# Editing a nanobody against peptide deformylase

The target is peptide deformylase from Pseudomonadota: MIKPIRKMGDPCLLKVSDLVTTEEFGSQGLFDLLTDMEDTMRHLGGVGIAAPQIGVNKQVVIIEYYQKDITRYQDVGDCPRKVIINPVIKAVTEEEEPFFEGCLSVPGLRGEVSRPKSIEYEYFDENGNLHKGADNGFLARVMQHECDHLQGILYPMRMKDMSTLAFINLD

The starting nanobody, numbered sequentially along its chain: QVQLVESGGGLVQVGGSLRLSCVVSGSISDIGMMGWYRQAPGKRREMVADITSFGRTNYAGSVKGRFTISRDNAKKTSYLQMNNVKPEDTGVYYCRLVSGNSYWGQGTQVTVSS

Structure prediction before any mutation:
């Protein structure tokens, strides 16, 4: 089901989300949450979504994007549907990269955010399988953005230069 | 084949302490998320504590502050330290592993005596 996106200013976006428990893996409740997140993300044209953005404070993220469907980012490649539960992310270098970010919960705006370029990560999929990896590209950027939602952090809170915050569609 | 074996159950006096262990054996390279559950007679099995492979924990409200879950990944073992036990802590304690499938131990009895 498509759910109302929670927008910046909603207190639920400022909460630290709860872990998905061993009881919740494989449950109908988790599958329903994932369906609602997917439907909402796809309806709004997002590359990722975190559960807090639909009012559920659980550590669940979905990332899915395909270059053929994206005009706002060049050369980002494809990320088939990736379910990310209880993630841990660690920067592996001090090198940061600026990038203009947008968010479903901050509609119509973009802002420049500097983040670590290279990360290592661990997470569980919807079946409770552990995944480990590293990335230094667009996926690393999206993962850091989405995992910030699980800590109650929105991208404007990461911005160093607020003058870069602007509407994307003003002629 | 993956097997979970609990140990350390037994009789404990109210206010006392007990440490449960769960050893995972079999062909599994990465131990996923582990938990402890308990079941009192006539009641549903309930979650007591969970721990991720990274050491993040979650507790049922009834045991928070009294119980501590931990793990030793090298030994493929989860521990439940039970402190300041109460009569309502009596039950069969089960270890659970979630790693693609859900695996359960056979349980260990904990009995809190007054």
């Amino acid at each position: 089901m498509i759910k109302p996106i929670r927008k910046m200013g909603d207190p639920c976006l400022l909460k630290v989300s709860d872990l998905v428990t061993t009881e919740e893996f494989g449950s109908q409740g988790l599958f329903d949450l994932l369906t609602d997140m997917e439907d909402t993300m796809r309806h709004l044209g997002g590359v990722g979504i975190a559960a807090p953005q639909i009012g559920v404070n659980k550590q669940v993220v979905i990332i899915e994007y395909y270059q053929k469907d994206i005009t706002r980012y060049q050369d980002v490649g494809d990320c088939p549907r990736k379910v990310i539960i209880n993630p841990v992310i660690k920067a592996v270098t001090e090198e940061e990269e600026p990038f203009f970010e947008g968010c479903l919960s901050v509609p119509g705006l973009r802002g420049e955010v500097s983040r670590p370029k290279s990360i290592e990560y661990e997470y569980f999929d919807e079946n409770g399988n552990l995944h480990k990896g590293a990335d230094n590209g667009f996926l690393a950027r999206v993962m850091q953005h989405e995992c910030d939602h699980l800590q109650g952090i929105l991208y404007p809170m990461r911005m160093k230069d607020m003058s870069t915050l602007a509407f994307i569609n003003l002629d | 084949q993956v097997q979970l074996v609990e140990s350390g159950g037994g009789l404990v006096q109210v206010g006392g302490s007990l440490r449960l262990s769960c050893v995972v054996s079999g062909s599994i390279s990465d131990i996923g998320m582990m938990g402890w559950y308990r079941q009192a007679p006539g009641k549903r099995r309930e979650m007591v504590a969970d721990i991720t492979s990274f050491g993040r924990t979650n507790y049922a409200g009834s045991v928070k502050g009294r119980f501590t879950i931990s793990r030793d990944n090298a030994k493929k073992t989860s521990y439940l330290q039970m402190n300041n036990v109460k009569p309502e802590d009596t039950g069969v304690y089960y270890c659970r592993l979630v790693s693609g499938n859900s695996y359960w131990g056979q349980g260990t009895q904990v009995t809190v005596s007054s």

Nothing here is measured in a lab; every structure and outcome is a computed prediction.

## R56Q

Does the R56Q mutant gain or lose predicted affinity relative to the starting design?

Prediction: It gains affinity and becomes the incumbent, the best design so far. In the binder's CDR2, R56 lies against target L19 and hydrogen-bonds to target Q59. The shorter, neutral glutamine keeps only the L19 contact, which leaves the gain unexplained.

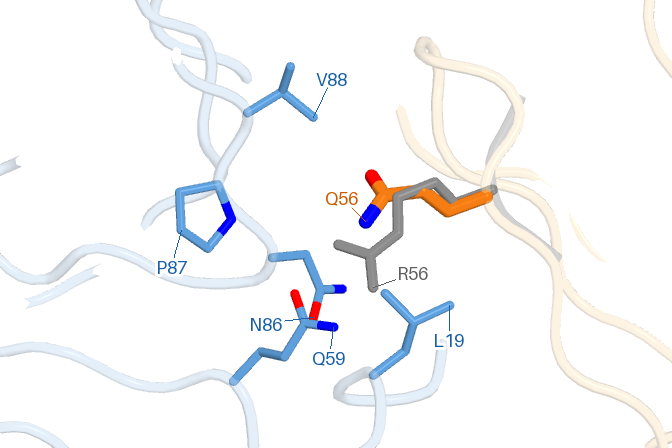
R56Q near target L19 and Q59, with the old side chain gray, the new one orange and target residues blue. Dashes in these pictures mark polar contacts in a single prediction; the text goes by what most predictions agree on, which may be fewer bonds.

## I31L + S53Q + F54V

Does this mutant recognize the target better in the model?

Prediction: No, recognition is far worse, and no reliable pose emerges. Binder I31 (CDR1) and S53 (CDR2) only graze the target, whereas F54 covers target V88, E122, F124 and L130. The combination may disturb that fit, but no single edit can be blamed.

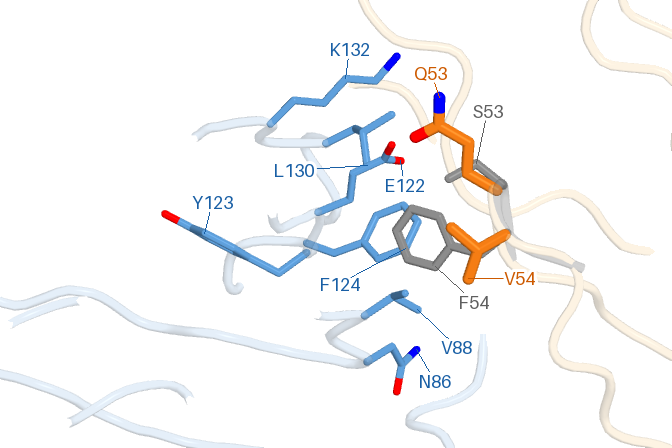
F54V and S53Q laid onto the incumbent's pose, near target V88, E122, F124 and L130.

## T52I + F54Y + G100R

Is predicted binding diminished in this mutant?

Prediction: Yes, greatly, and its placement is uncertain. In the incumbent, T52 rests on target L19 and F124, while G100 in CDR3 hydrogen-bonds through its backbone to target N127 and N129. All three edits add bulk, so crowding is plausible.

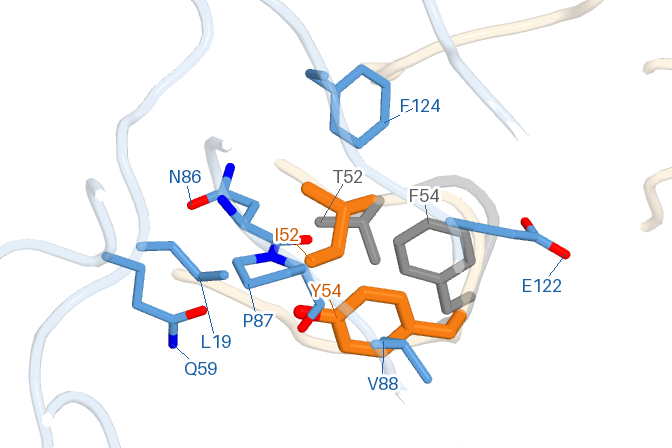
F54Y and T52I laid onto the incumbent's pose, near target L19, V88, E122 and F124.

## S53Q

How does S53Q alone affect the computed favourability of binding?

Prediction: It goes down. Glutamine reaches further than serine, hydrogen-bonding to target E122 and pressing on F124. However, binder T52 and F54 both lose F124, and G100's backbone bond shifts from target N127 to G128. The new contacts seem to cost the neighbours theirs.

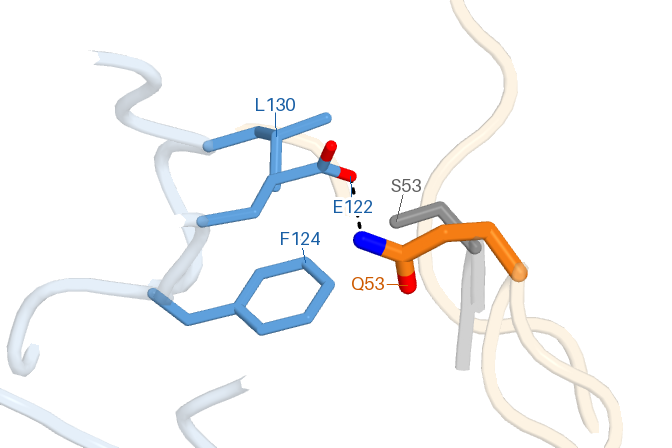
S53Q beside target E122, F124 and L130.

## I31L + S53Q + N58A

Do these edits tend to improve or spoil predicted binding?

Prediction: They improve it, and all three join the incumbent. Q53 again engages target E122 and F124, while L31, like isoleucine, only brushes L130. In CDR2, the small, nonpolar A58 settles against target L19, which asparagine merely skimmed. Framework M47 gains target T21 and E23, and binder V98 trades target F25 for G128. Since S53Q alone does worse, the gain apparently needs I31L, N58A or both.

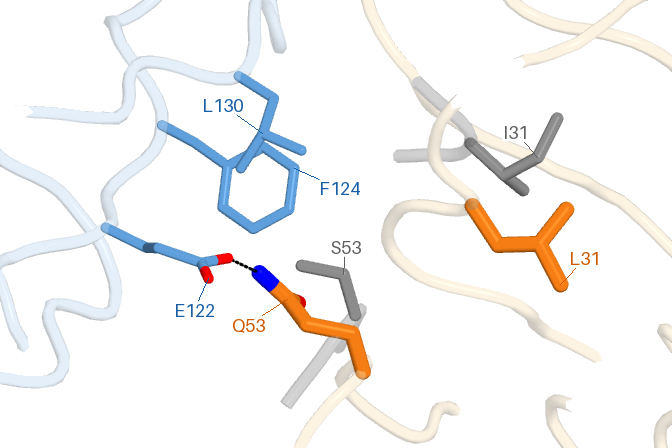
S53Q and I31L near target E122, F124 and L130.

## D50Y + Q56Y

Does this mutant gain or lose predicted affinity?

Prediction: It loses heavily, with no trustworthy pose. D50 in CDR2 sits against target T21 and T22, hydrogen-bonding to both the side chain and backbone of T22. A bulky tyrosine probably cannot copy that arrangement, although the other tyrosine, beside target L19, may contribute.

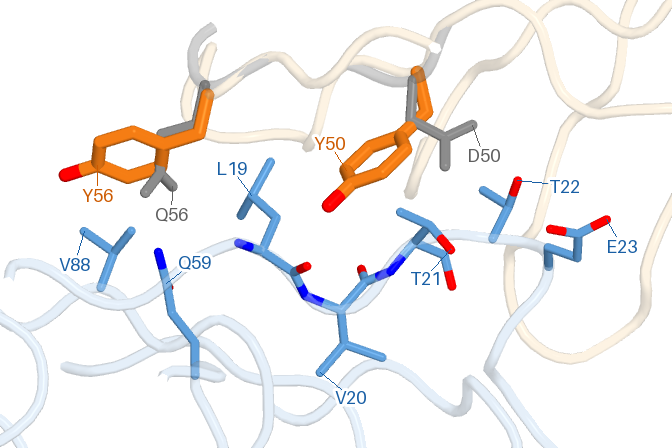
D50Y and Q56Y laid onto the incumbent's pose, near target L19, T21 and T22.

## V98A

Does V98A improve modelled recognition?

Prediction: No, recognition worsens sharply. V98 in CDR3 contacts target T22 and G128, but alanine reaches only T22. Binder M47 also loses target E23, and a backbone bond from G100 to target N129 does not compensate. This spot appears to need more nonpolar bulk.

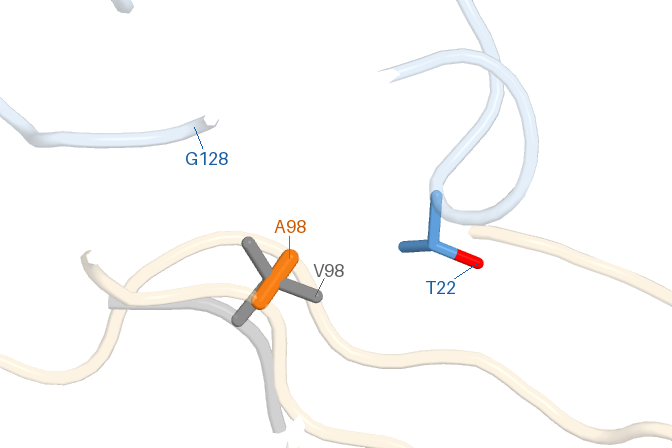
V98A beside target T22 and G128.

## F54V + V98L

Is predicted binding diminished by this pair?

Prediction: No, it is enhanced, and both edits enter the incumbent. Leucine keeps target T22 and G128 and extends to F25. V54 retains target V88 but gives up E122, while neighbouring Q53 gains target L130. Better filling at 98 fits the alanine result, though neither edit is tested alone. Notably, I31L + S53Q + F54V, so poor earlier, is tolerated alongside A58 and L98.

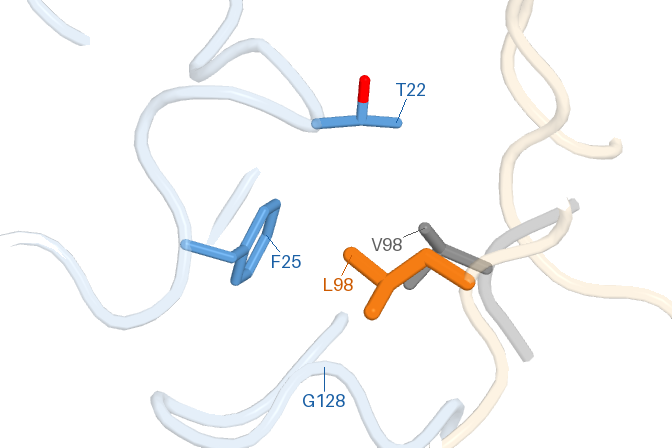
V98L beside target T22, F25 and G128.

## D50K

How does D50K affect the computed favourability of binding?

Prediction: It falls steeply, and the model finds no dependable pose. Lysine is longer, oppositely charged and unable to accept the hydrogen bonds that aspartate can take from target T22. This lone edit suggests that the binder needs a short acceptor here.

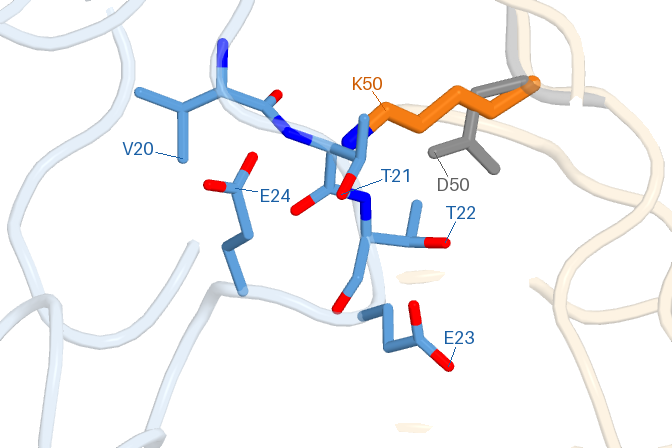
D50K laid onto the incumbent's pose, near target T21, T22 and E23.

## R96K

Does R96K tend to improve or spoil predicted binding?

Prediction: It seems to do neither, so the incumbent keeps R96. In CDR3, both arginine and lysine lie against target T22 and hydrogen-bond to its backbone. Either long, positively charged donor appears to serve.

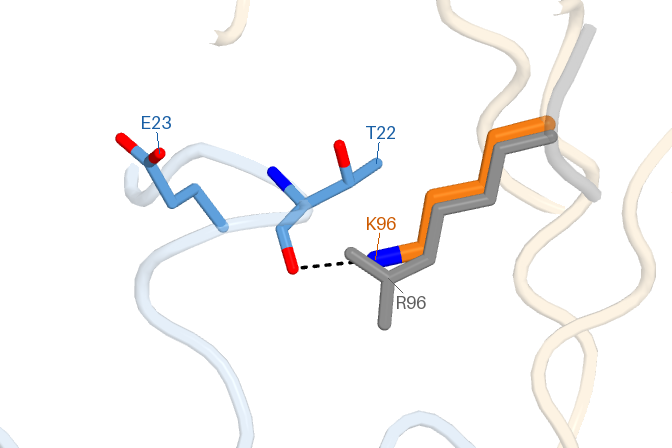
R96K beside target T22 and E23.

## R96T + S99Q + G100N

Does this CDR3 mutant gain or lose predicted affinity?

Prediction: It loses a great deal. The short T96 drops the bond to target T22, N100 lacks glycine's backbone bond to target G128, and position 99 stays peripheral. Framework Y37 also swaps its hydrogen bond to T22 for simple contact. These lost bonds probably matter, but the edits' shares cannot be separated.

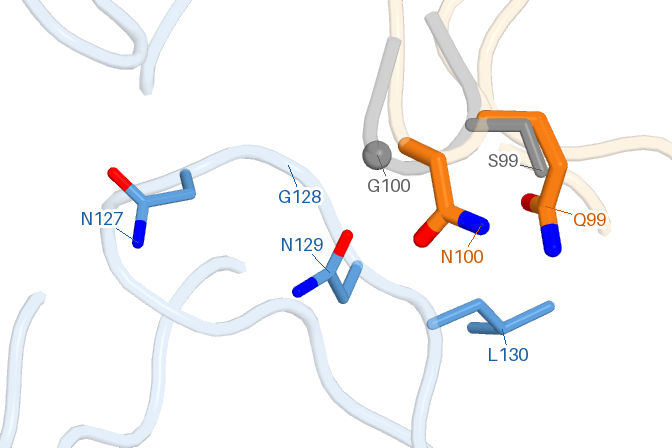
G100N and S99Q near target N127, G128, N129 and L130.

## D30S

Does D30S give better modelled recognition?

Prediction: No, it is much worse. D30 in CDR1 forms a salt bridge with target K132 and leans on L130. Neutral serine loses the bridge and scarcely reaches L130, suggesting that this charge pair is an important anchor.

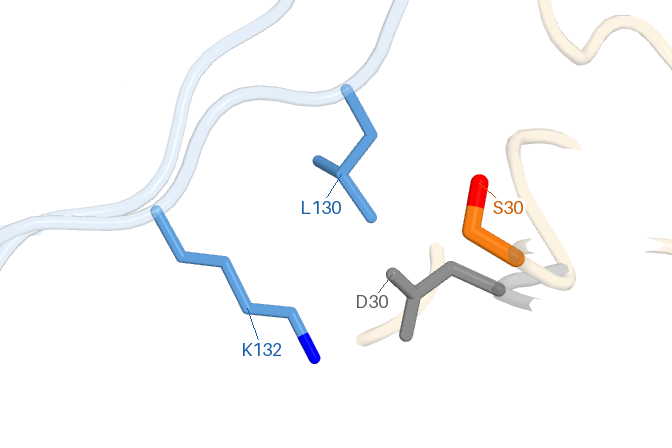
D30S beside target L130 and K132.

## Q53S + A58S + L98V

Is predicted binding diminished in this mutant?

Prediction: Yes, markedly. S53 still bonds to target E122 but leaves F124, V98 loses target G128, and position 58 touches only lightly before and after. Binder V54 slips off target V88, and G100's backbone bonds move from target G128 to N127 and N129. The smaller residues at 53 and 98 may together loosen the fit.

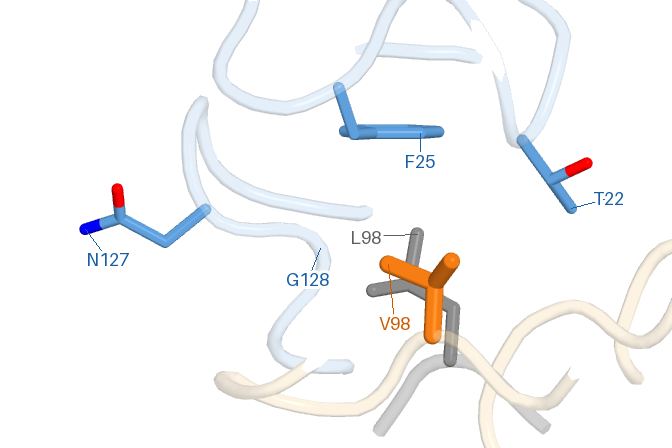
L98V near target T22, F25, N127 and G128.

## D30H + Q56F

How does this pair affect the computed favourability of binding?

Prediction: It drops sharply. H30 contacts target L130 and K132 but forms no salt bridge, while F56 rests on target L19 as glutamine does. Together with D30S, this points to the missing negative charge, without clearing Q56F.

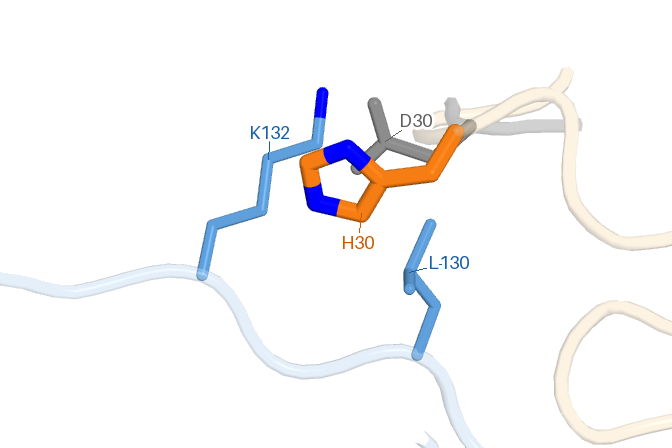
D30H beside target L130 and K132.

## L31S + M33T + T57Q

Do these edits tend to improve or spoil predicted binding?

Prediction: They spoil it badly, leaving the pose unresolved. Binder L31 and T57 are marginal contacts, but M33 in CDR1 spans target T21, T22, F25 and F124. A short, polar threonine is unlikely to cover that patch, making M33T the leading suspect, though an unproven one.

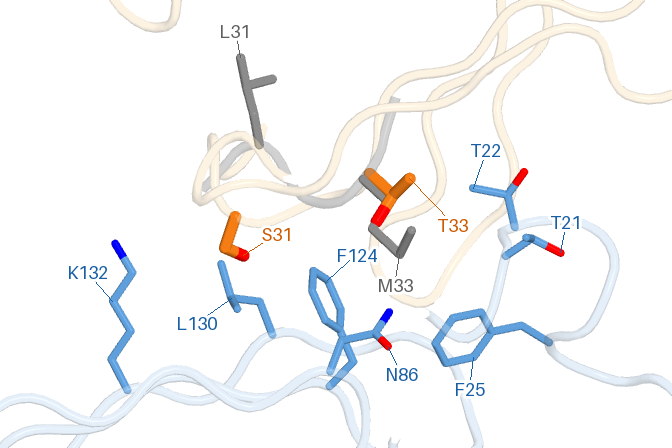
M33T and L31S laid onto the incumbent's pose, near target T21, T22, F25, F124 and L130.

## D30Q + G32Q + G100A

Does this mutant gain or lose predicted affinity?

Prediction: It loses severely, and no convincing pose remains. Q30 removes the charge facing target K132. The other edits add side chains to binder glycines near target F124 and G128, which may crowd or stiffen the loops. Any of these could contribute.

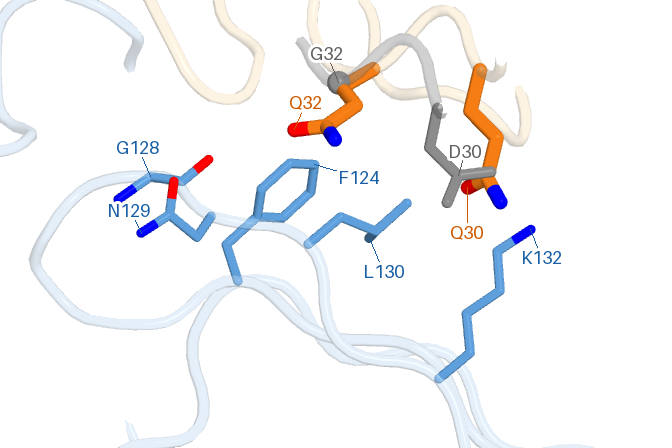
D30Q and G32Q near target F124, L130 and K132.

## L98T

Does L98T improve modelled recognition?

Prediction: No, recognition worsens. Smaller and more polar than leucine, threonine only skims target T22, F25 and G128, and binder M47 loses target E23. Like alanine, it seems to underfill the site.

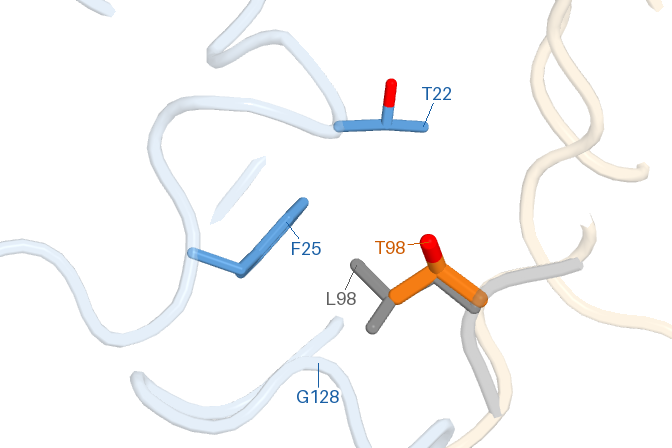
L98T beside target T22, F25 and G128.

## What this target wants

The best design carries I31L + S53Q + F54V + R56Q + N58A + V98L. It is predicted to bind far better than the start, with a confidently modelled interface.

Its sequence is: QVQLVESGGGLVQVGGSLRLSCVVSGSISDLGMMGWYRQAPGKRREMVADITQVGQTAYAGSVKGRFTISRDNAKKTSYLQMNNVKPEDTGVYYCRLLSGNSYWGQGTQVTVSS

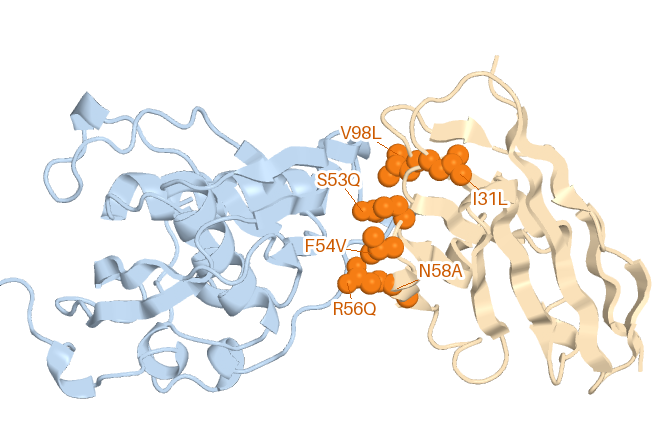
The final complex, with the target pale blue, the binder pale orange and side chains that differ from the start as orange spheres.

The predictions favor a binder that surrounds target T22 with hydrogen bonds, from Y37, a short acidic D50 and a long basic residue at 96, either arginine or lysine. They also favor a negative charge at binder position 30, facing target K132.

Nonpolar side chains supply much of the remaining modelled interface: M33 across target T21, T22, F25 and F124, M47 against T21 and E23, and leucine at 98 reaching T22, F25 and G128. In CDR2, T52 and a neutral Q56 rest on target L19, while Q53, bonded to E122, and V54, against V88, succeed only alongside other edits. Binder G100 bonds through its backbone to target G128, and every mutant replacing it does poorly, though each has other edits too.

The predictions argue against removing the charge at 30, placing a large or positive residue at 50, and shrinking 98. Less directly, they caution against shortening 33 or 96.